Side-chain changes in a minibinder against ribosomal protein uL23

The site on large ribosomal subunit protein uL23 from the Microgenomates group posed a problem of mixed chemistry. Nonpolar side chains lay among charged residues and exposed backbone groups, so a binder had to cover greasy surface without leaving polar atoms buried and unpaired. All structures here were computed, and every binding effect is a prediction drawn from them, not a measurement.

Target sequence: MNRIILKPLITEKSMKEAALGRFTFAVAPGSNKNEIAQAVAAAFKVKPIKVQTITVPGKTKRAGRTRQQTTSQPWKKAIVTLEKGQKIDLFDVTEGHPEHGEGSHK

Starting binder sequence: SPAEEARERRLIFIYNSLQFVRQNYEPFSSREIREILRNVRRFLRRIRLSSRRLRRLARRIRRRMREVRRELRRREQ

Backbone model:
């Protein structure tokens, strides 16, 4: 099972976009818009109507004298637009981790 | 009102995102967590909390921020 949503982005820009019903995430680079919409709907209990993706190039360190460029890995940003007037519920954290937390017995 | 609805959407996004962070600290560096906490704190200082619902959301967010801040301290030990 692929993890599509890597993490929500919580920045001044993303919080501003949230006012417009747009939620912003870092997503798996190979994911497509349909996969992202389904993953966001499941994880955040929302109904997306539009997904915009932006491939953010890796950060390249360009020290003028160096023959070797260092490039951080590119990543994909997704901006997910929700249906107008949609009520968005708060959700409580559940113990969904397979790591040995309190909920694991094996 | 439209302005209150927009504020509510921002608060809900922040709350649900902090819940995600609380469950999944691994994808976040300590620097990212500090930045998240700073961004949310600055936002909460500036947002008008004109209704009981907005004030309740902000209070829940502050509670989650304390939990996230506690984890940040554990990492930096």

The binder, a 77-residue helical miniprotein, met the target mainly through its first helix, with further contacts from a loop and the second and third helices. Each round applied one or more swaps to the current lead, meaning the best design up to that point.

Round 1. R10W was predicted to render the binder far less potent than the starting design. In the first helix, Arg10 had hydrogen-bonded to the backbone of target Met15 and rested against Ala18 and Ala19. Tryptophan kept the bond but lost Ala19, while binder Phe13 left target Ser14 and Ala18. The rigid ring probably crowded this stretch of target helix, and the swap was discarded.

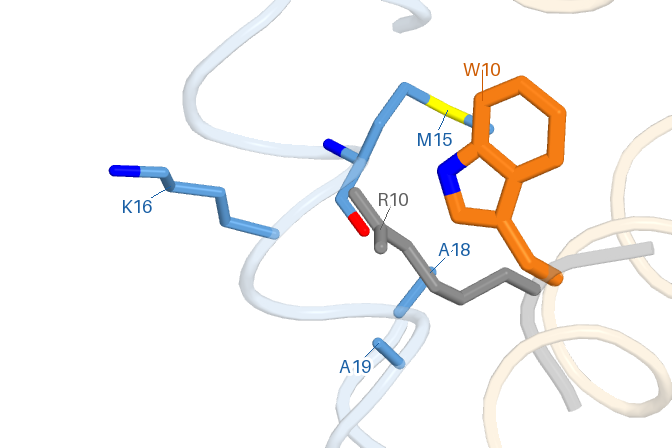
R10W near target Met15, Ala18 and Ala19, with the old side chain in gray, the new one in orange and target residues in blue. Here and below, any dashes link polar atoms that lie close in one sampled model; a bond that most other predictions lack is treated as absent in the text.

Round 2. For I12Y+Q23F, predicted binding was much lower. In the first helix, Ile12 had lain against target Ile88 and Leu90, whereas tyrosine touched Lys87 and Leu90. Binder Gln23 had grazed the target, and phenylalanine found no stable partner. Binder Asn16 also lost its backbone hydrogen bonds to target Asp89 and Phe91. Neither swap could be blamed individually, and both were dropped.

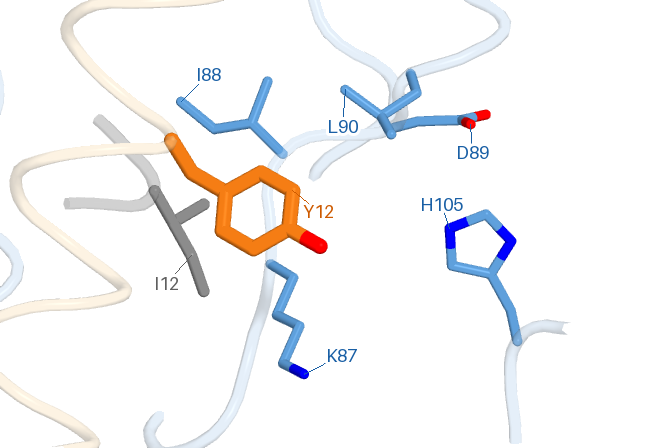
I12Y beside target Lys87, Ile88 and Leu90.

Round 3. With F20Y, the binder ended up binding better in the model. Phe20, in the first helix, had covered target Leu6, Lys7 and Pro8. Tyrosine instead hydrogen-bonded to the backbone of Ile5 and contacted Ile5, Ala43 and Phe44. The pose shifted, bringing binder Phe13 against target Pro8, Met15 and Phe25. The hydroxyl plausibly anchored the ring in a more favorable place, and this design became the current lead.

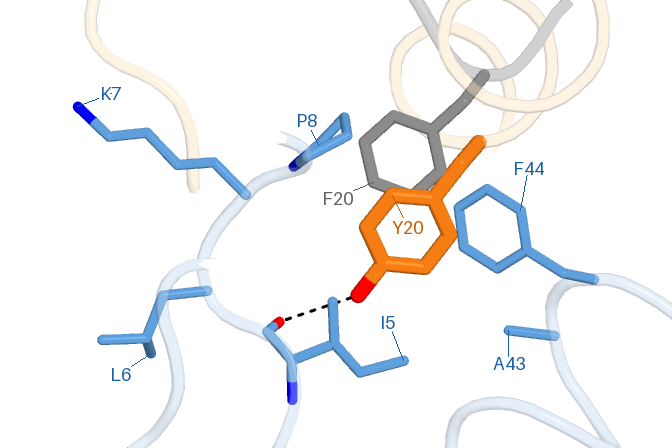
F20Y among target Ile5, Leu6, Lys7, Pro8, Ala43 and Phe44.

Round 4. Against the current lead, Q19R likely tied on predicted binding. Gln19, in the first helix, had no persistent target contact, while arginine formed a salt bridge with target Asp92. Binder Arg53 also came close to the like-charged target Lys87. That repulsion may have offset the bridge, or an exposed ion pair may simply have been worth little. The swap was not retained.

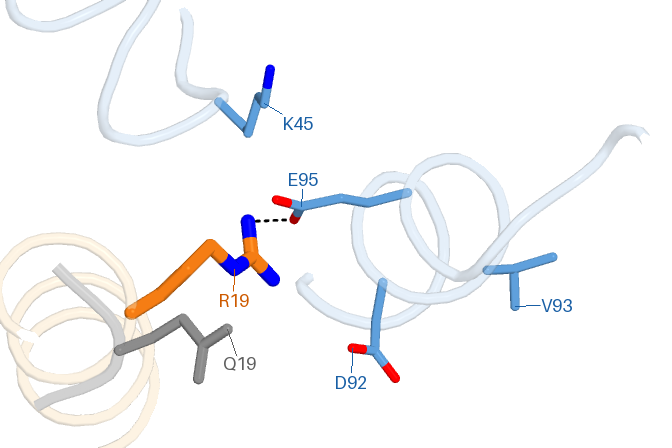
Q19R near target Lys45, Asp92 and Glu95.

Round 5. Computed binding after R64K was about the same. Arg64, in the third helix, had made no lasting contact, and lysine only brushed target Asp92. Binder Asn16 regained a hydrogen bond to the backbone of target Phe91, without evident benefit. Either positive side chain appeared acceptable at this peripheral position, and Arg64 stayed.

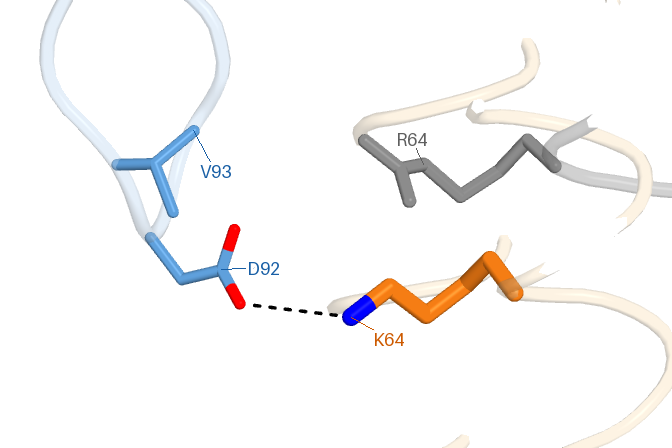
R64K near target Asp92 and Val93.

Round 6. E32D was predicted to leave the binder about as potent as the current lead. Glu32, in the second helix, had formed a salt bridge with target Lys7, and the shorter aspartate preserved it. The flexible lysine could presumably accommodate either length. Glu32 was kept.

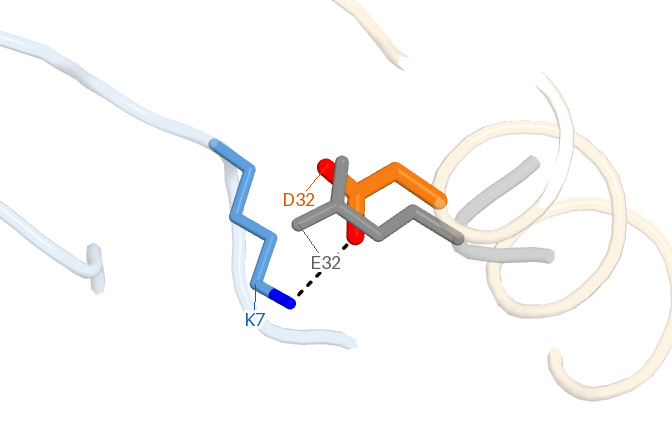
E32D beside target Lys7.

Round 7. For S17R, predicted binding was far lower. Ser17, in the first helix, had sat against target Pro8. With arginine, the complex could not be modeled confidently, so the new contacts were unknown. A long, charged side chain probably could not fit where the small serine approached the target, and the swap was rejected.

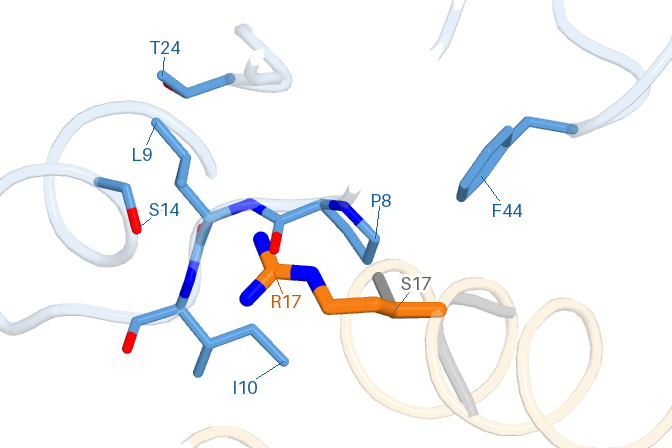
S17R laid onto the earlier design's pose, near target Pro8, Leu9, Ile10 and Phe44.

Round 8. As for R46Q, the modeled binder ended up binding about as well as before. Arg46, in the second helix, had paired with target Glu12, whereas neutral glutamine held no regular contact. Binder Arg53 again approached target Lys87. The lost salt bridge seemed to contribute little, perhaps because water competed for both charges. The current lead was unchanged.

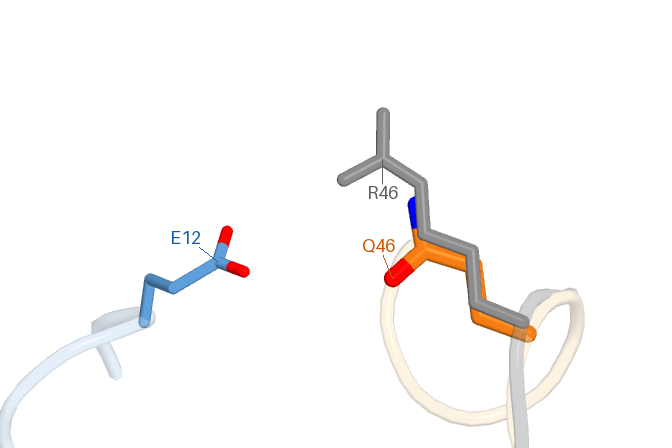
R46Q beside target Glu12.

Round 9. L57V likely matched the current lead in predicted binding. Leucine and valine both reached target Leu90 from the third helix, although binder Arg60 lost a salt bridge to target Asp92. The smaller hydrophobic side chain apparently sufficed but offered no advantage, so Leu57 remained.

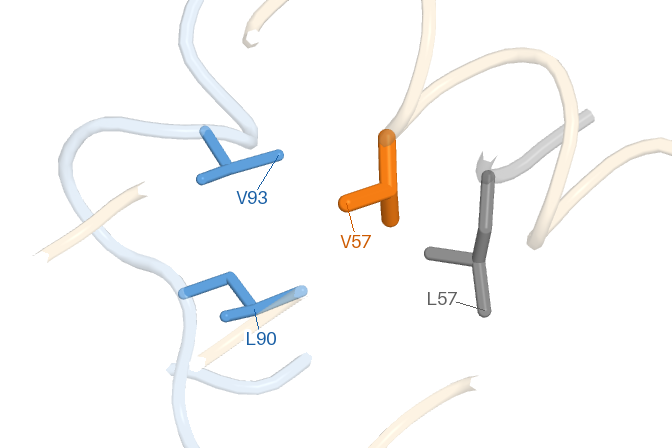
L57V near target Leu90 and Val93.

Round 10. Predicted binding after A6L was much weaker. Both alanine and leucine touched target Ala19 from near the start of the first helix. Farther along, binder Phe13 lost target Pro8, Met15 and Phe25, and new contacts from binder Asn16 and Ser17 did not compensate. The extra bulk may have levered the helix out of position. The swap was discarded.

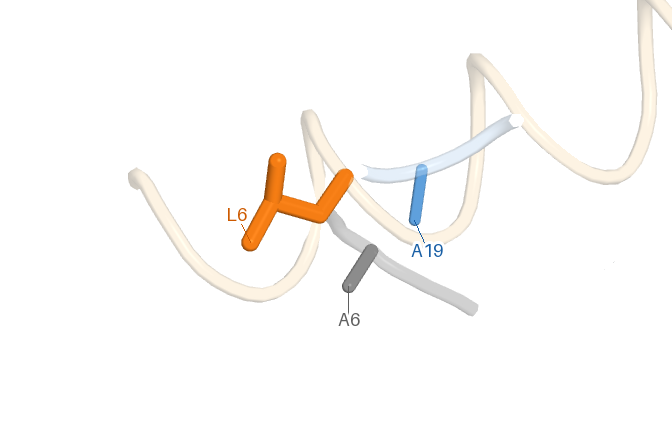
A6L beside target Ala19.

Round 11. R10Q was predicted to make the binder more potent. In the current lead, Arg10 had touched target Met15, Ala18 and Ala19 without its original hydrogen bond. Glutamine restored that bond to the Met15 backbone and stayed against both alanines. Since tryptophan had also made the bond, the gain probably reflected a compact, neutral donor that fitted without crowding. The swap was carried forward.

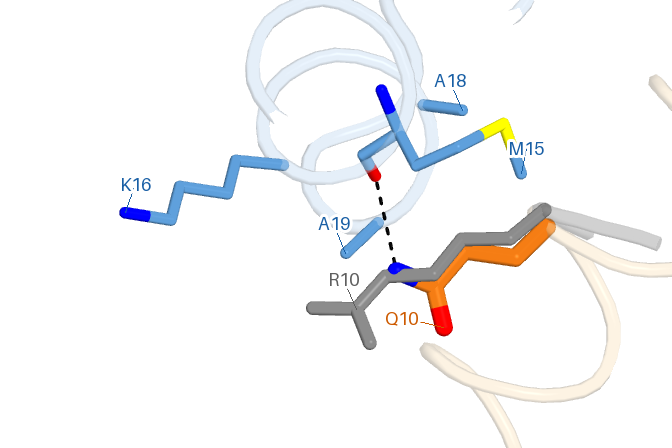
R10Q near target Met15, Ala18 and Ala19.

Round 12. For N16L+Q19R, computed binding was higher. Leucine kept the contact of Asn16 with target Phe44, replacing a polar amide with hydrocarbon better suited to an aromatic ring. Gln19 had by now bonded to the backbone of target Phe91, while arginine only skimmed Ala43, Phe44 and Lys45. Binder Arg60 gained contact with target Leu90. Q19R alone had been neutral in an earlier lead, which hinted at Leu16 as the cause without isolating it. Both swaps entered the current lead.

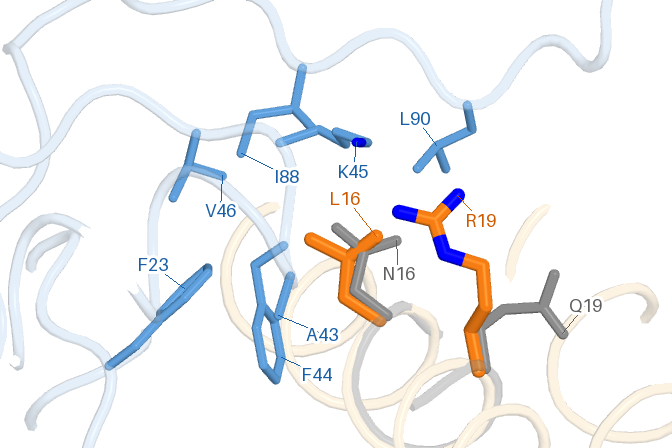
N16L+Q19R near target Phe23, Ala43, Phe44 and Lys45.

Round 13. With F13Y+F28H, the binder ended up binding worse in the model. Phe13 had nestled among target Pro8, Leu9, Met15, Ala18, Phe23 and Phe25. Tyrosine hydrogen-bonded to the backbones of Leu9 and Thr24 but gave up packing with Pro8, Leu9, Met15 and Phe25. In the binder's loop, histidine retained the contact of Phe28 with target Lys7. The hydroxyl may have pulled the ring from its nonpolar seat, though the histidine could also have contributed. Neither swap was kept.

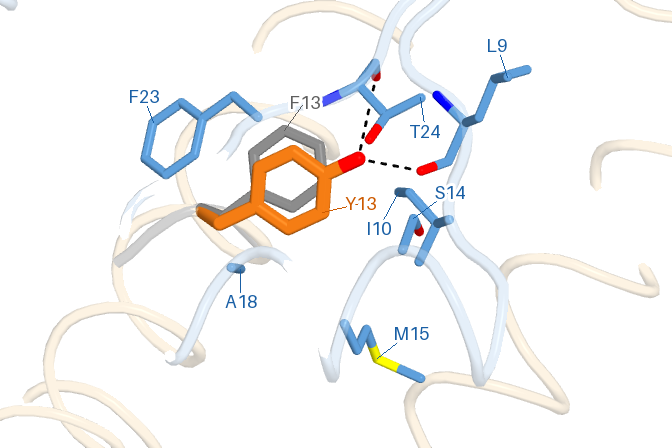
F13Y among target Leu9, Ser14, Met15, Ala18, Phe23 and Thr24.

Round 14. Against the current lead, F13M likely lost on predicted binding. Methionine still reached target Met15, Ala18 and Phe23, but not Pro8, Leu9 or Phe25. Hydrophobicity alone therefore seemed insufficient, with the broad, rigid phenyl ring filling the pocket better than a flexible chain. Phe13 stayed.

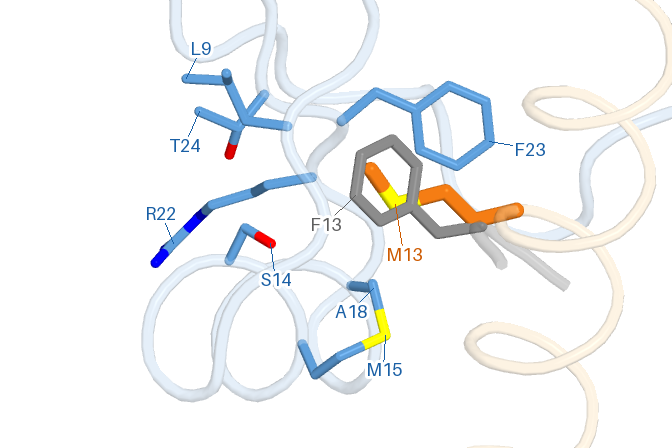
F13M among target Leu9, Met15, Ala18 and Phe23.

Round 15. Modeled binding after A6L+I36G was weaker. Leucine again touched target Ala19, as alanine had. Ile36, in the second helix, had lightly contacted target Pro8 and Ile10, whereas glycine lost touch, and binder Asn39 no longer lay against Ile10. The result agreed with the earlier cost of Leu6. Glycine can also destabilize a helix, but its share was unresolved, and both swaps were dropped.

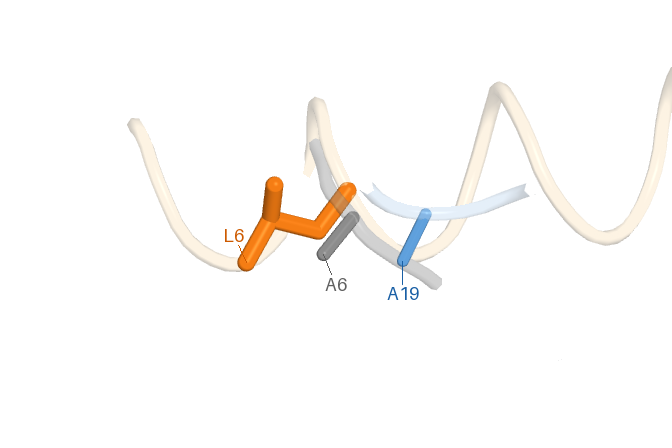
A6L beside target Ala19.

Round 16. L16T was expected to leave the binder roughly as potent as the current lead. Threonine, like leucine, contacted target Phe44, while binder Arg60 lost its packing with target Leu90. The threonine methyl group may have supplied enough nonpolar surface, suggesting that a large hydrophobe was not required here. Leu16 was retained.

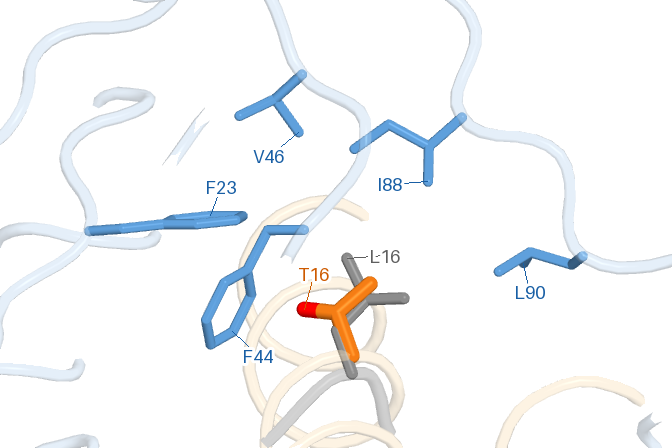
L16T near target Phe23, Phe44 and Ile88.

Round 17. For A6V+S17V, predicted binding was lower. Val6 kept the contact with target Ala19, and Val17 added target Ile10 to the Pro8 contact of serine. Binder Phe13, however, lost target Pro8 and Leu9. Branched side chains at these close approaches may have displaced the helix, although their effects were not separated. The pair was rejected.

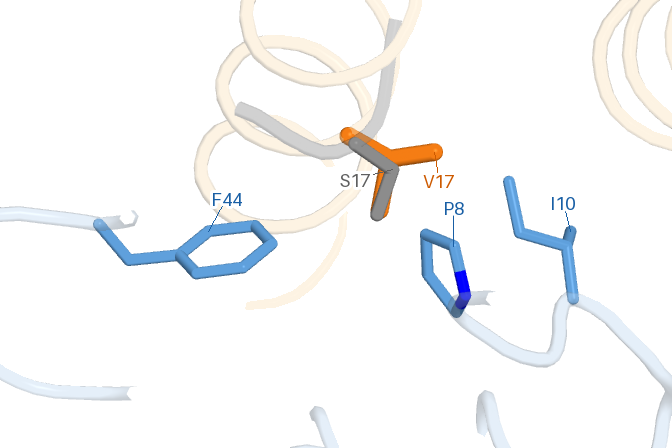
S17V near target Pro8, Ile10 and Phe44.

Round 18. As for Y15W, the binder ended up with about the same predicted binding. Tyr15, in the first helix, had leaned on target Leu90, whereas tryptophan met Asp92. Binder Arg60 also slipped off Leu90. This edge of the interface appeared to tolerate either ring, and Tyr15 was kept.

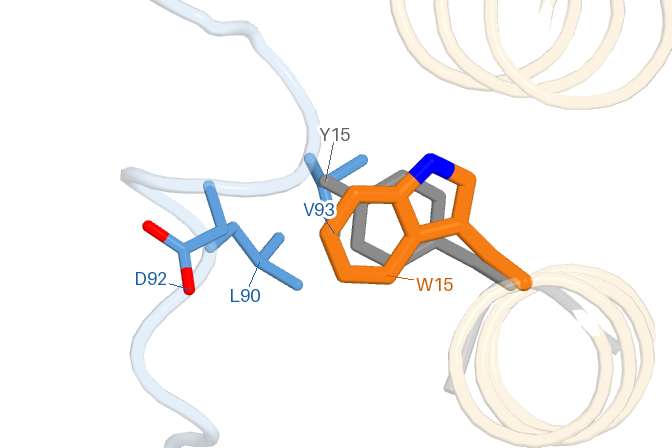
Y15W near target Leu90, Asp92 and Val93.

The best design overall was that of round 12, carrying R10Q+N16L+Q19R+F20Y. It was predicted to bind far better than the starting design, and its interface was modeled with confidence.

Final binder sequence: SPAEEARERQLIFIYLSLRYVRQNYEPFSSREIREILRNVRRFLRRIRLSSRRLRRLARRIRRRMREVRRELRRREQ

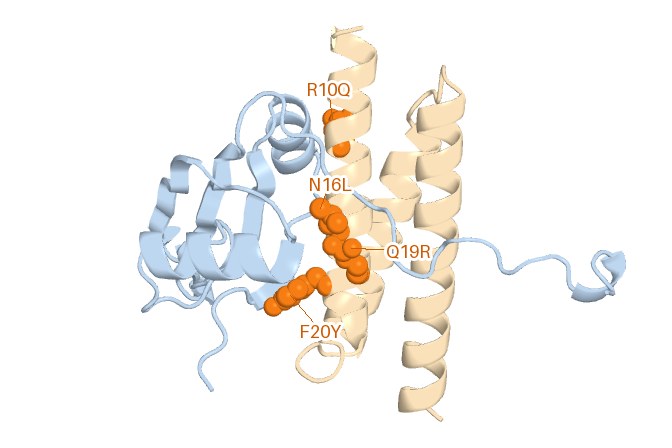
The final complex, with the target in pale blue, the binder in pale orange and side chains that differ from the start as orange spheres.

The predictions favored an interface carried by the binder's first helix. Phenylalanine at position 13 suited the nonpolar pocket lined by target Pro8, Met15, Phe23 and Phe25. Tyrosine at 20 paired a ring against target Phe44 with a hydrogen bond to the Ile5 backbone, and glutamine at 10 offered a compact donor to the Met15 backbone. Leucine or threonine served at 16, against target Phe44, and small residues were preferred at 6 and 17, facing target Ala19 and Pro8. Binder Ile12 covered target Ile88, though it was never varied alone.

The predictions were largely indifferent to peripheral salt bridges and to conservative swaps at binder positions 15, 32, 57 and 64. They argued against added bulk at 6 and 17, tryptophan at 10, and replacing Phe13, even where the replacement brought new hydrogen bonds.